# Reading a minibinder interface, change by change

The binder covers a target surface of helices, strands and loops, where aromatic and aliphatic side chains lie among charged ones. The target is a type I restriction modification DNA specificity family protein from Bacillota.

Target sequence: MRFEKDWGRLGLKLSDWKKVKLSELGTIVGGGTPSTKKEEYYGGDIPWITPKDLANFGERYIEHGSRNITLAGLENSSAKILPVGSILFSSRAPIGYIAIASNNVSTNQGFKSIIPNSDVDSLFLYYLLKFNKDKIENMGSGTTFKEVSASIMKSIEVFIPTEIVEQRKISAILGAIDDKIENNKKINHHLVA

Starting minibinder, 83 residues: GDKVRLGLSDEDEDFLREIFLRAVEQPKAAAAGTGSGRLDLTEEQKKRVYAVIDKIKKNAEEGSPELFVANYLYALIDETLAQ

The two are predicted to dock like this:
Amino acid sequence: MRFEKDWGRLGLKLSDWKKVKLSELGTIVGGGTPSTKKEEYYGGDIPWITPKDLANFGERYIEHGSRNITLAGLENSSAKILPVGSILFSSRAPIGYIAIASNNVSTNQGFKSIIPNSDVDSLFLYYLLKFNKDKIENMGSGTTFKEVSASIMKSIEVFIPTEIVEQRKISAILGAIDDKIENNKKINHHLVA
Amino acid sequence: GDKVRLGLSDEDEDFLREIFLRAVEQPKAAAAGTGSGRLDLTEEQKKRVYAVIDKIKKNAEEGSPELFVANYLYALIDETLAQ
């Protein structure tokens, strides 16, 4: 097919894509908030990301937030460690902040994050969620604050290239575009200062 | 085969394919010293590119590969033309 062959240079051999639920792409993990009345749960060396850390963040990769928790905080809450390459997705207040962990991090309850399977490219999954953000947000429930539950996140159907090599072709192009945008923002900030 | 359709006329699809093949190939031509390294489109062509991508996006199901294609092509052309 001429069309499929031509689009293949862009990684868009769409005949090789499969429809899957997000739960088939990775483990969906909620967060937790250690008791704020226990000062010994805060500080320490474990980054603890909240949606506020991603407001006006402007980058794909997050290493730290404004606060950390201790091992005691982790062990005495529902917080979980997300390994490097996990995709953080804010599930409320607001829905749809997205970042990739470049460190082992934890989050508060405002996230439903995905630890990708070994056959799923982290950067591709980031863009997949980014391009499906409106769909995910519209599936949120609640009258005052919309929230996306873990059950809703697991059930979301998306399409993904079967082969990780094809996923990486797409994410490499999108990543290069975003690298250029991020570099231009750094240049502009220096010029203003 | 017939697995993914963008919902476009043949003319619109050929137009997009030609533009985006050029967009992918221009950095290589610039590196080899055989071209400007920019995608030169008329204002009419720019409007048409976005209009055709919008057709794909409008007709695509949520979570579909067609919607992904629309967002991907939009990101690629928007960055290419921002230079």

All structures and outcomes here are computed predictions, untested by experiment. Each trial alters the best design so far, called the template. Residues belong to the binder unless marked as the target's.

## p.Pro65Glu + p.Phe68Val

In helix 3, Pro65 touches target Leu14, Trp17 and Phe159, while Phe68 nestles among target Trp17, Phe124, Leu128, Phe131 and Ile170. How do glutamate and valine fare in their places?

The variant underperforms badly in silico and has no reliable pose. Adding charge and removing a ring probably suit this hydrophobic patch poorly.

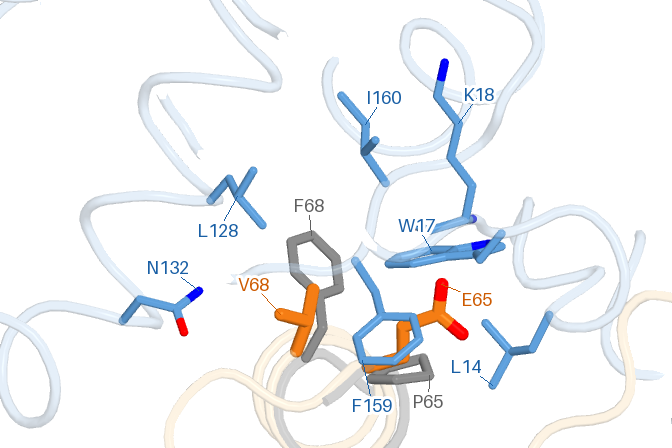
Binder p.Pro65Glu + p.Phe68Val overlaid on the template's pose near target Trp17 and Phe159, with old side chains gray, new ones orange and target residues blue. In every panel, a dashed line is a polar contact in that particular model; the text follows the consensus of the predictions, so the two can differ.

## p.Asp2Glu + p.Leu76Lys

Loop residue Asp2 has no steady partner, and Leu76 in helix 3 touches target Ile177. What happens with glutamate and lysine?

The result is far inferior by the score, and its placement is uncertain. Lysine's charge beside a nonpolar isoleucine is a plausible cause, though neither change is tested alone.

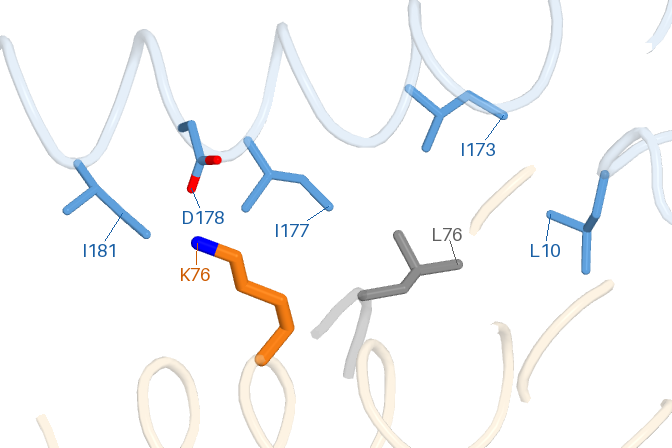
Binder p.Leu76Lys overlaid on the template's pose near target Ile173 and Ile177.

## p.Ser64Phe + p.Leu73Tyr

Loop residue Ser64 grazes target Phe159, and Leu73 in helix 3 rests on target Trp7. What do two aromatic replacements do?

They underperform heavily in silico. No dependable pose emerges, so crowding by the larger rings is only a guess.

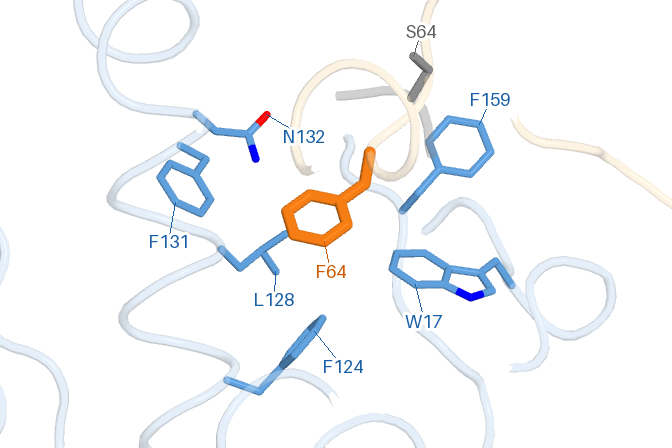
Binder p.Ser64Phe near target Trp17, Phe131 and Phe159.

## p.Gly63Trp + p.Pro65Ile

Loop residue Gly63 brushes target Asn132, Lys135, Val158 and Phe159; Pro65 meets target Leu14, Trp17 and Phe159. How do tryptophan and isoleucine compare?

By the score they are far inferior, leaving the pose unresolved. Glycine and proline may shape the turn into helix 3 in ways these replacements cannot.

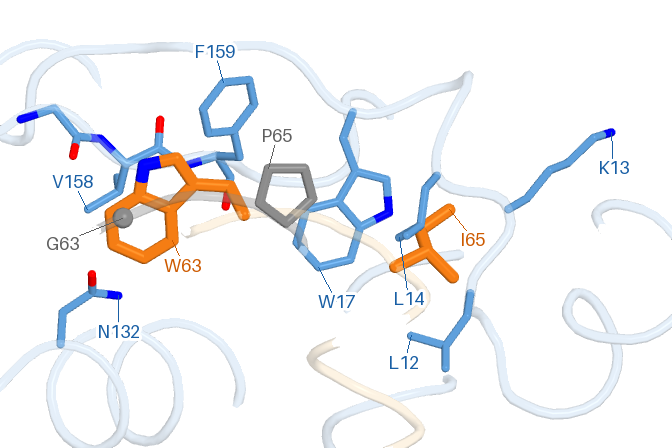
Binder p.Gly63Trp + p.Pro65Ile overlaid on the template's pose near target Trp17, Asn132 and Phe159.

## p.Arg17Trp + p.Tyr72Trp

Arg17 in helix 1 touches target Trp7 and forms a salt bridge with target Asp6. Tyr72 in helix 3 contacts target Leu10, Leu12, Ile170, Ile173 and Leu174, hydrogen-bonding to the backbone of the first. What if both become tryptophan?

This pair underperforms in silico, without a trustworthy pose. Tryptophan may fit tyrosine's site poorly, and the salt bridge is also forfeited.

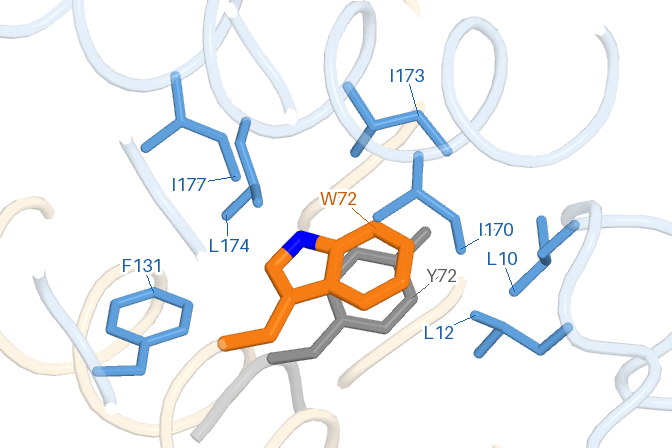
Binder p.Tyr72Trp near target Leu10, Leu12 and Ile173.

## p.Asp2Val + p.Glu79Phe

Asp2 lacks a lasting contact, while Glu79 in helix 3 lies against target Ile177 and Lys180. What comes of substituting valine and phenylalanine?

The variant greatly outperforms the template in silico and replaces it. Val2 touches target Trp17, Lys18 and Phe159, and backbone hydrogen bonds join Val2 to target Trp17 and Val4 to target Leu14. Phe79 keeps glutamate's partners. Valine probably encourages strand-like pairing, and phenylalanine may cover nonpolar surface better, but their shares are unknown.

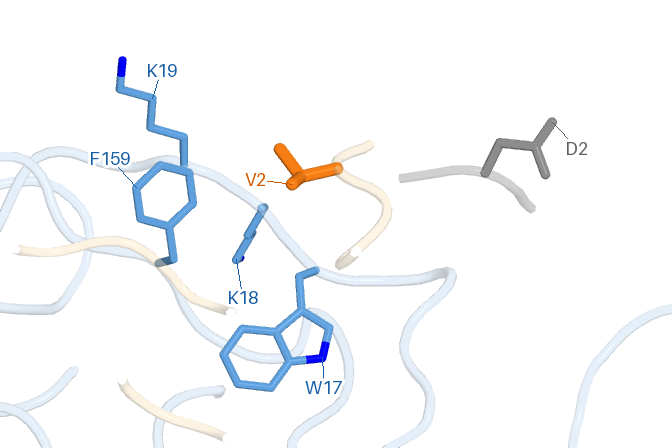
Binder p.Asp2Val near target Trp17, Lys18 and Phe159, with the old binder overlaid on the new pose.

## p.Arg17Phe + p.Tyr72Phe

Arg17 now rests on target Trp7, and Tyr72 retains its packing and its bond to target Leu10. How does phenylalanine serve at both positions?

It proves far inferior by the score. Phe17 touches target Lys5, Asp6 and Trp7; Phe72 keeps most neighbors but loses target Leu10. Lacking a hydroxyl, it cannot make the hydrogen bond, a likely cost.

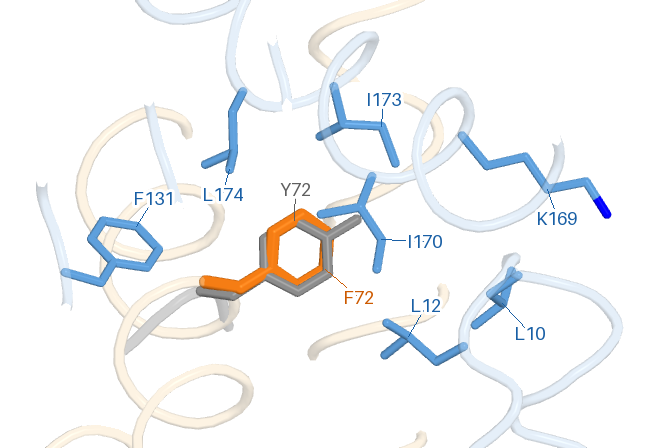
Binder p.Tyr72Phe near target Leu10, Leu12 and Ile170.

## p.Lys28Gln + p.Pro65Val

Lys28 in helix 1 sits near the similarly charged target Arg9, and Pro65 touches target Trp17 and Phe159. What do glutamine and valine bring?

Together they underperform in silico. Gln28 skims target Ala172 and Ala176, and Val65 additionally reaches target Leu14, but Val4 loses its backbone bond there. Disturbed pairing may outweigh any relief of repulsion.

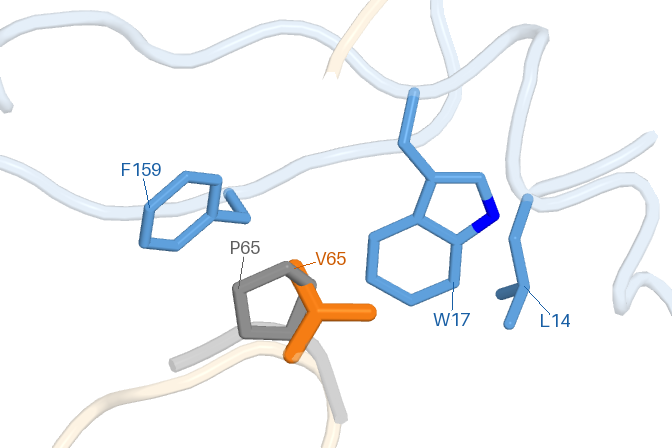
Binder p.Pro65Val near target Leu14, Trp17 and Phe159.

## p.Arg17Phe + p.Pro27Val

In helix 1, Arg17 touches target Trp7 and Pro27 has no regular partner. What if they become phenylalanine and valine?

Superior by the score, this design becomes the template. Phe17 spreads across target Lys5, Asp6, Trp7 and Leu10, and Val27 reaches target Ile177. Either added nonpolar contact could help. Since Phe17 is accommodated here, suspicion for the earlier loss falls more on Phe72.

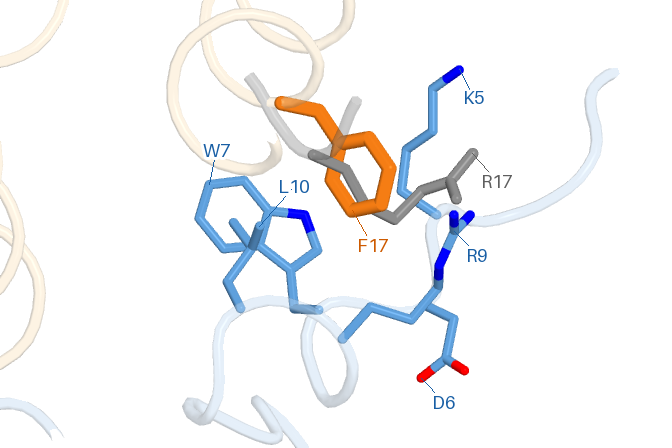
Binder p.Arg17Phe near target Lys5, Asp6, Trp7 and Leu10.

## p.Lys3Glu + p.Leu76Val

Loop residue Lys3 forms a salt bridge with target Glu4, and Leu76 touches target Ile173 and Ile177. How do glutamate and valine perform?

They roughly match the template in silico, so it stays. Glu3 only brushes target Leu14 and Ser15, while Val76 keeps both isoleucines. The salt bridge seems dispensable and a smaller hydrophobic residue adequate.

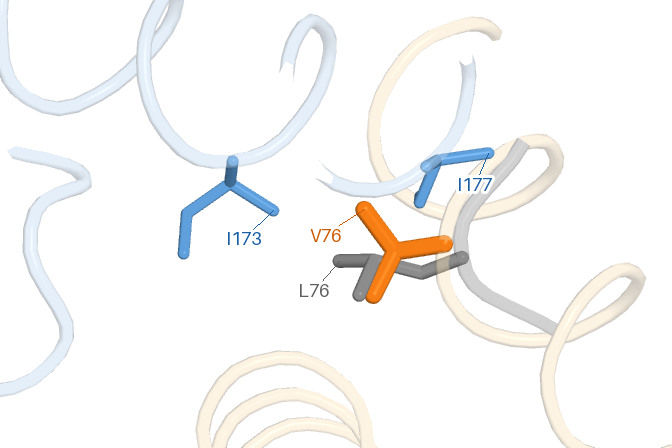
Binder p.Leu76Val near target Ile173 and Ile177.

## p.Phe17Pro + p.Leu67Asp

Phe17 covers target Lys5, Asp6, Trp7 and Leu10, whereas Leu67 in helix 3 has no stable contact. What follows from proline and aspartate?

The score hardly moves, and the template stands. Pro17 keeps only target Asp6, and Asp67 grazes target Phe131. The contacts do not explain this tolerance.

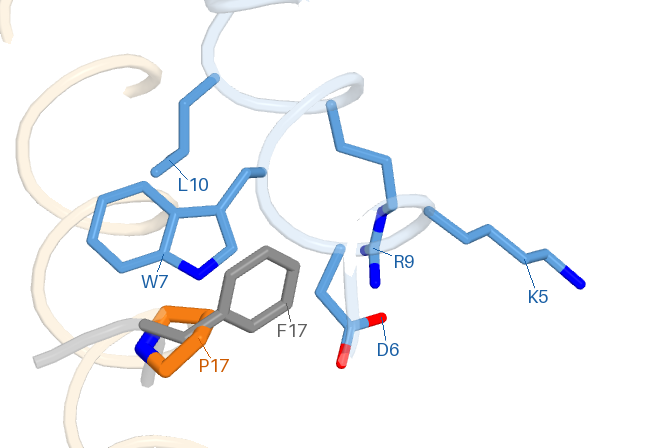
Binder p.Phe17Pro near target Asp6, Trp7 and Leu10.

## p.Phe68Tyr + p.Leu73Met

Phe68 occupies the pocket around target Phe124 and Leu128, and Leu73 touches target Trp7. Where do tyrosine and methionine leave the design?

It underperforms sharply in silico. Tyr68 keeps the same neighbors and Met73 adds target Leu12, so these contacts offer no explanation. Burying a hydroxyl in a nonpolar pocket is one possibility.

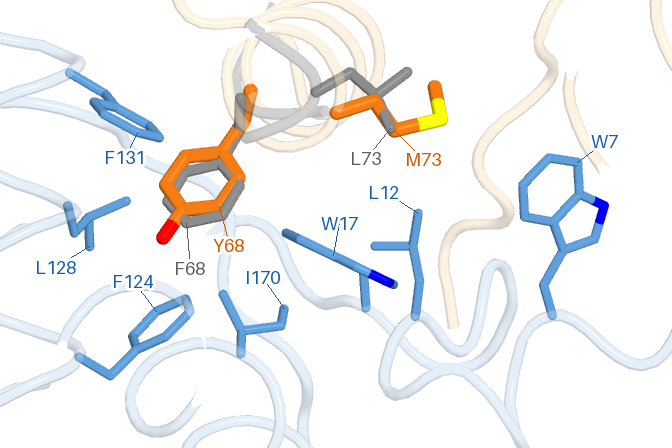
Binder p.Phe68Tyr + p.Leu73Met near target Trp7, Leu12, Phe124 and Leu128.

## p.Asp14Tyr + p.Tyr72Gly

Asp14 in helix 1 forms salt bridges with target Arg2 and Lys5; Tyr72 bonds to target Leu10 amid aliphatic side chains. What is the effect of tyrosine and glycine, respectively?

The score marks the pair as greatly inferior. Tyr14 leans on target Phe3, and Gly72 scarcely reaches target Leu174. An emptied pocket, a less stable helix and lost salt bridges could all contribute.

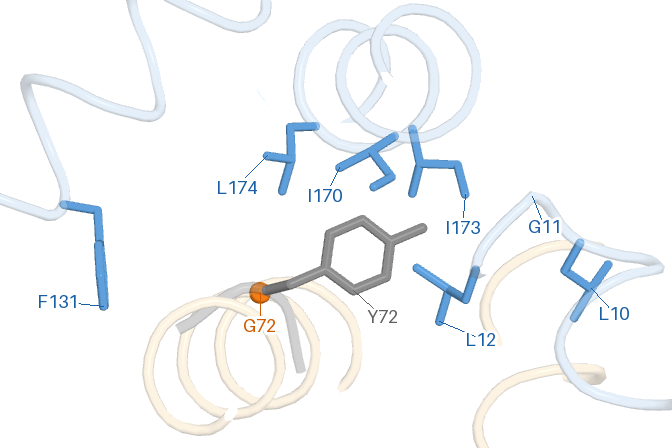
Binder p.Tyr72Gly near target Leu10, Leu12 and Leu174.

## p.Ala31Tyr + p.Phe68Trp

Ala31 in helix 1 skims target Ala176, and Phe68 sits in its hydrophobic pocket. How do tyrosine and tryptophan do?

In silico they underperform by a wide margin. Tyr31 rests on target Ala176, while Trp68 trades target Leu128 for target Leu174. The larger ring may sit awkwardly, though Tyr31 could share the blame.

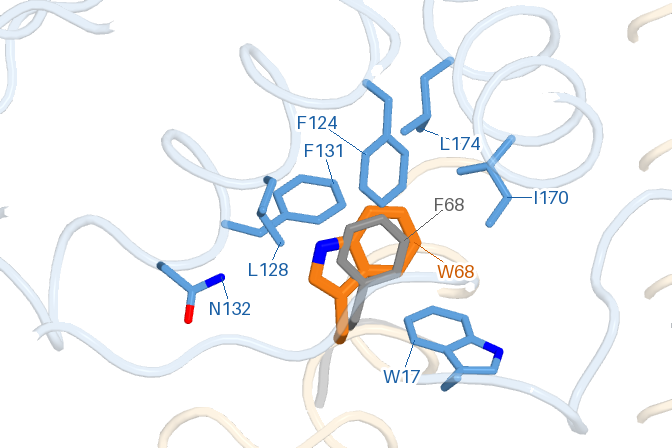
Binder p.Phe68Trp near target Phe124, Leu128 and Leu174.

## p.Phe20Met + p.Glu62Leu

Phe20 in helix 1 touches target Leu10; loop residue Glu62 contacts target Lys135 and hydrogen-bonds to target Asn138. What happens with methionine and leucine?

The variant is about level by the score and is not kept. Met20 preserves its contact, and Leu62 lies against target Asp134 and Lys135. The lost hydrogen bond appears to matter little.

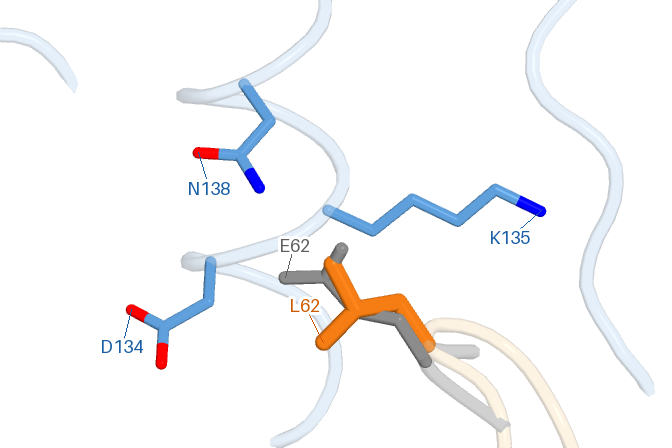
Binder p.Glu62Leu near target Asp134, Lys135 and Asn138.

## p.Phe17Arg + p.Leu76Lys

Phe17 lies over target Lys5, Asp6, Trp7 and Leu10, and Leu76 against target Ile173 and Ile177. How do two positive replacements compare?

They underperform the template in silico. Arg17 touches target Lys5 and Trp7 and bonds to the backbone of target Asp6, while Lys76 and Val27 both lose target Ile177. Both variants with Lys76 fall behind, suggesting that charge suits this spot poorly.

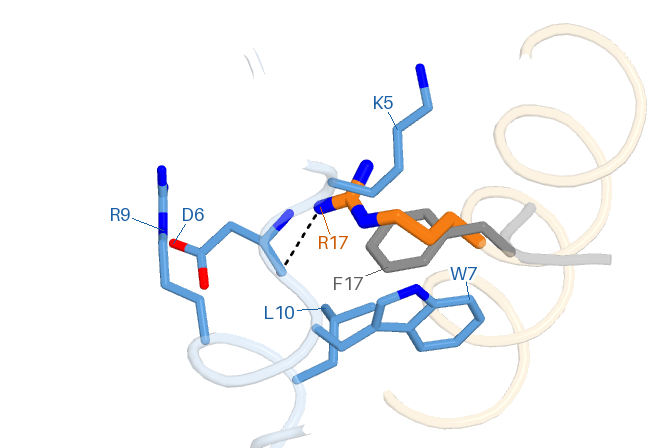
Binder p.Phe17Arg near target Lys5, Asp6 and Trp7.

## p.Leu21Arg + p.Glu62Gly

Leu21 in helix 1 touches target Arg9 and Leu10, and Glu62 meets target Lys135 and Asn138. What do arginine and glycine do?

By the score it is nearly a tie, and the template remains. Arg21 keeps target Leu10, while Gly62 just brushes target Lys135. Both positions probably lie at a forgiving rim.

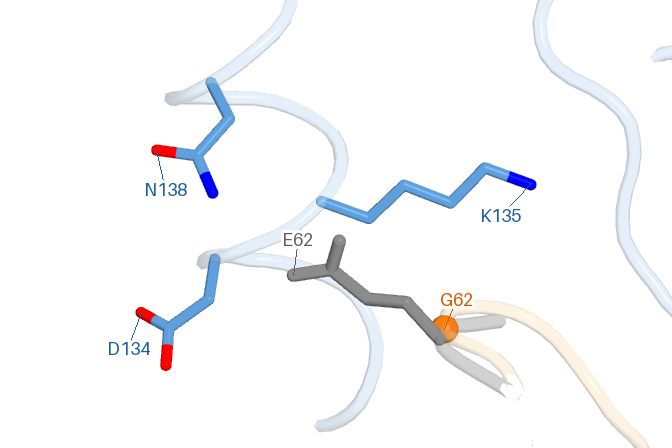
Binder p.Glu62Gly near target Asp134, Lys135 and Asn138.

## What this target wants from a binder

The best design carries p.Asp2Val + p.Arg17Phe + p.Pro27Val + p.Glu79Phe and far outperforms the start in silico, with a confidently predicted interface.

Final sequence: GVKVRLGLSDEDEDFLFEIFLRAVEQVKAAAAGTGSGRLDLTEEQKKRVYAVIDKIKKNAEEGSPELFVANYLYALIDFTLAQ

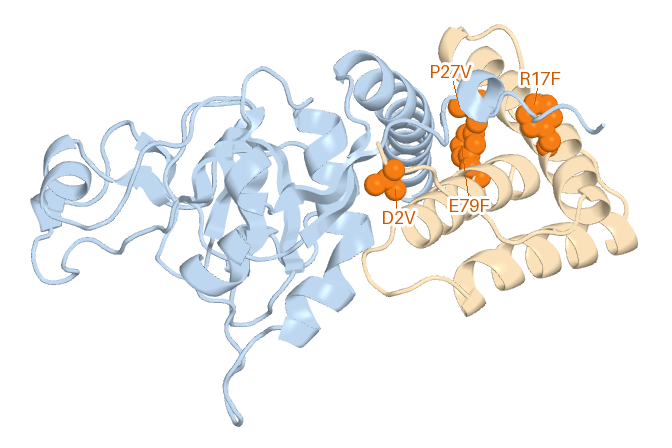
The final complex, with the target pale blue, the binder pale orange and side chains that differ from the start as orange spheres.

Because changes come in pairs, individual preferences are inferences. The predictions favor a closely fitted helix 3: proline at 65 against target Trp17 and Phe159, phenylalanine at 68 in the hydrophobic pocket, and tyrosine at 72 bonded to the backbone of target Leu10. They also favor leucine at 73, leucine or valine at 76, and nonpolar residues at 27 and 79 around target Ile177. At the N-terminus, they favor Val2 with backbone pairing along the target.

Positions 3, 17, 20, 21, 62 and 67 appear more tolerant. The predictions disfavor charge at 65 or 76, bulky rings at 63 or 64, and replacing Phe68 or Tyr72, even with another aromatic residue.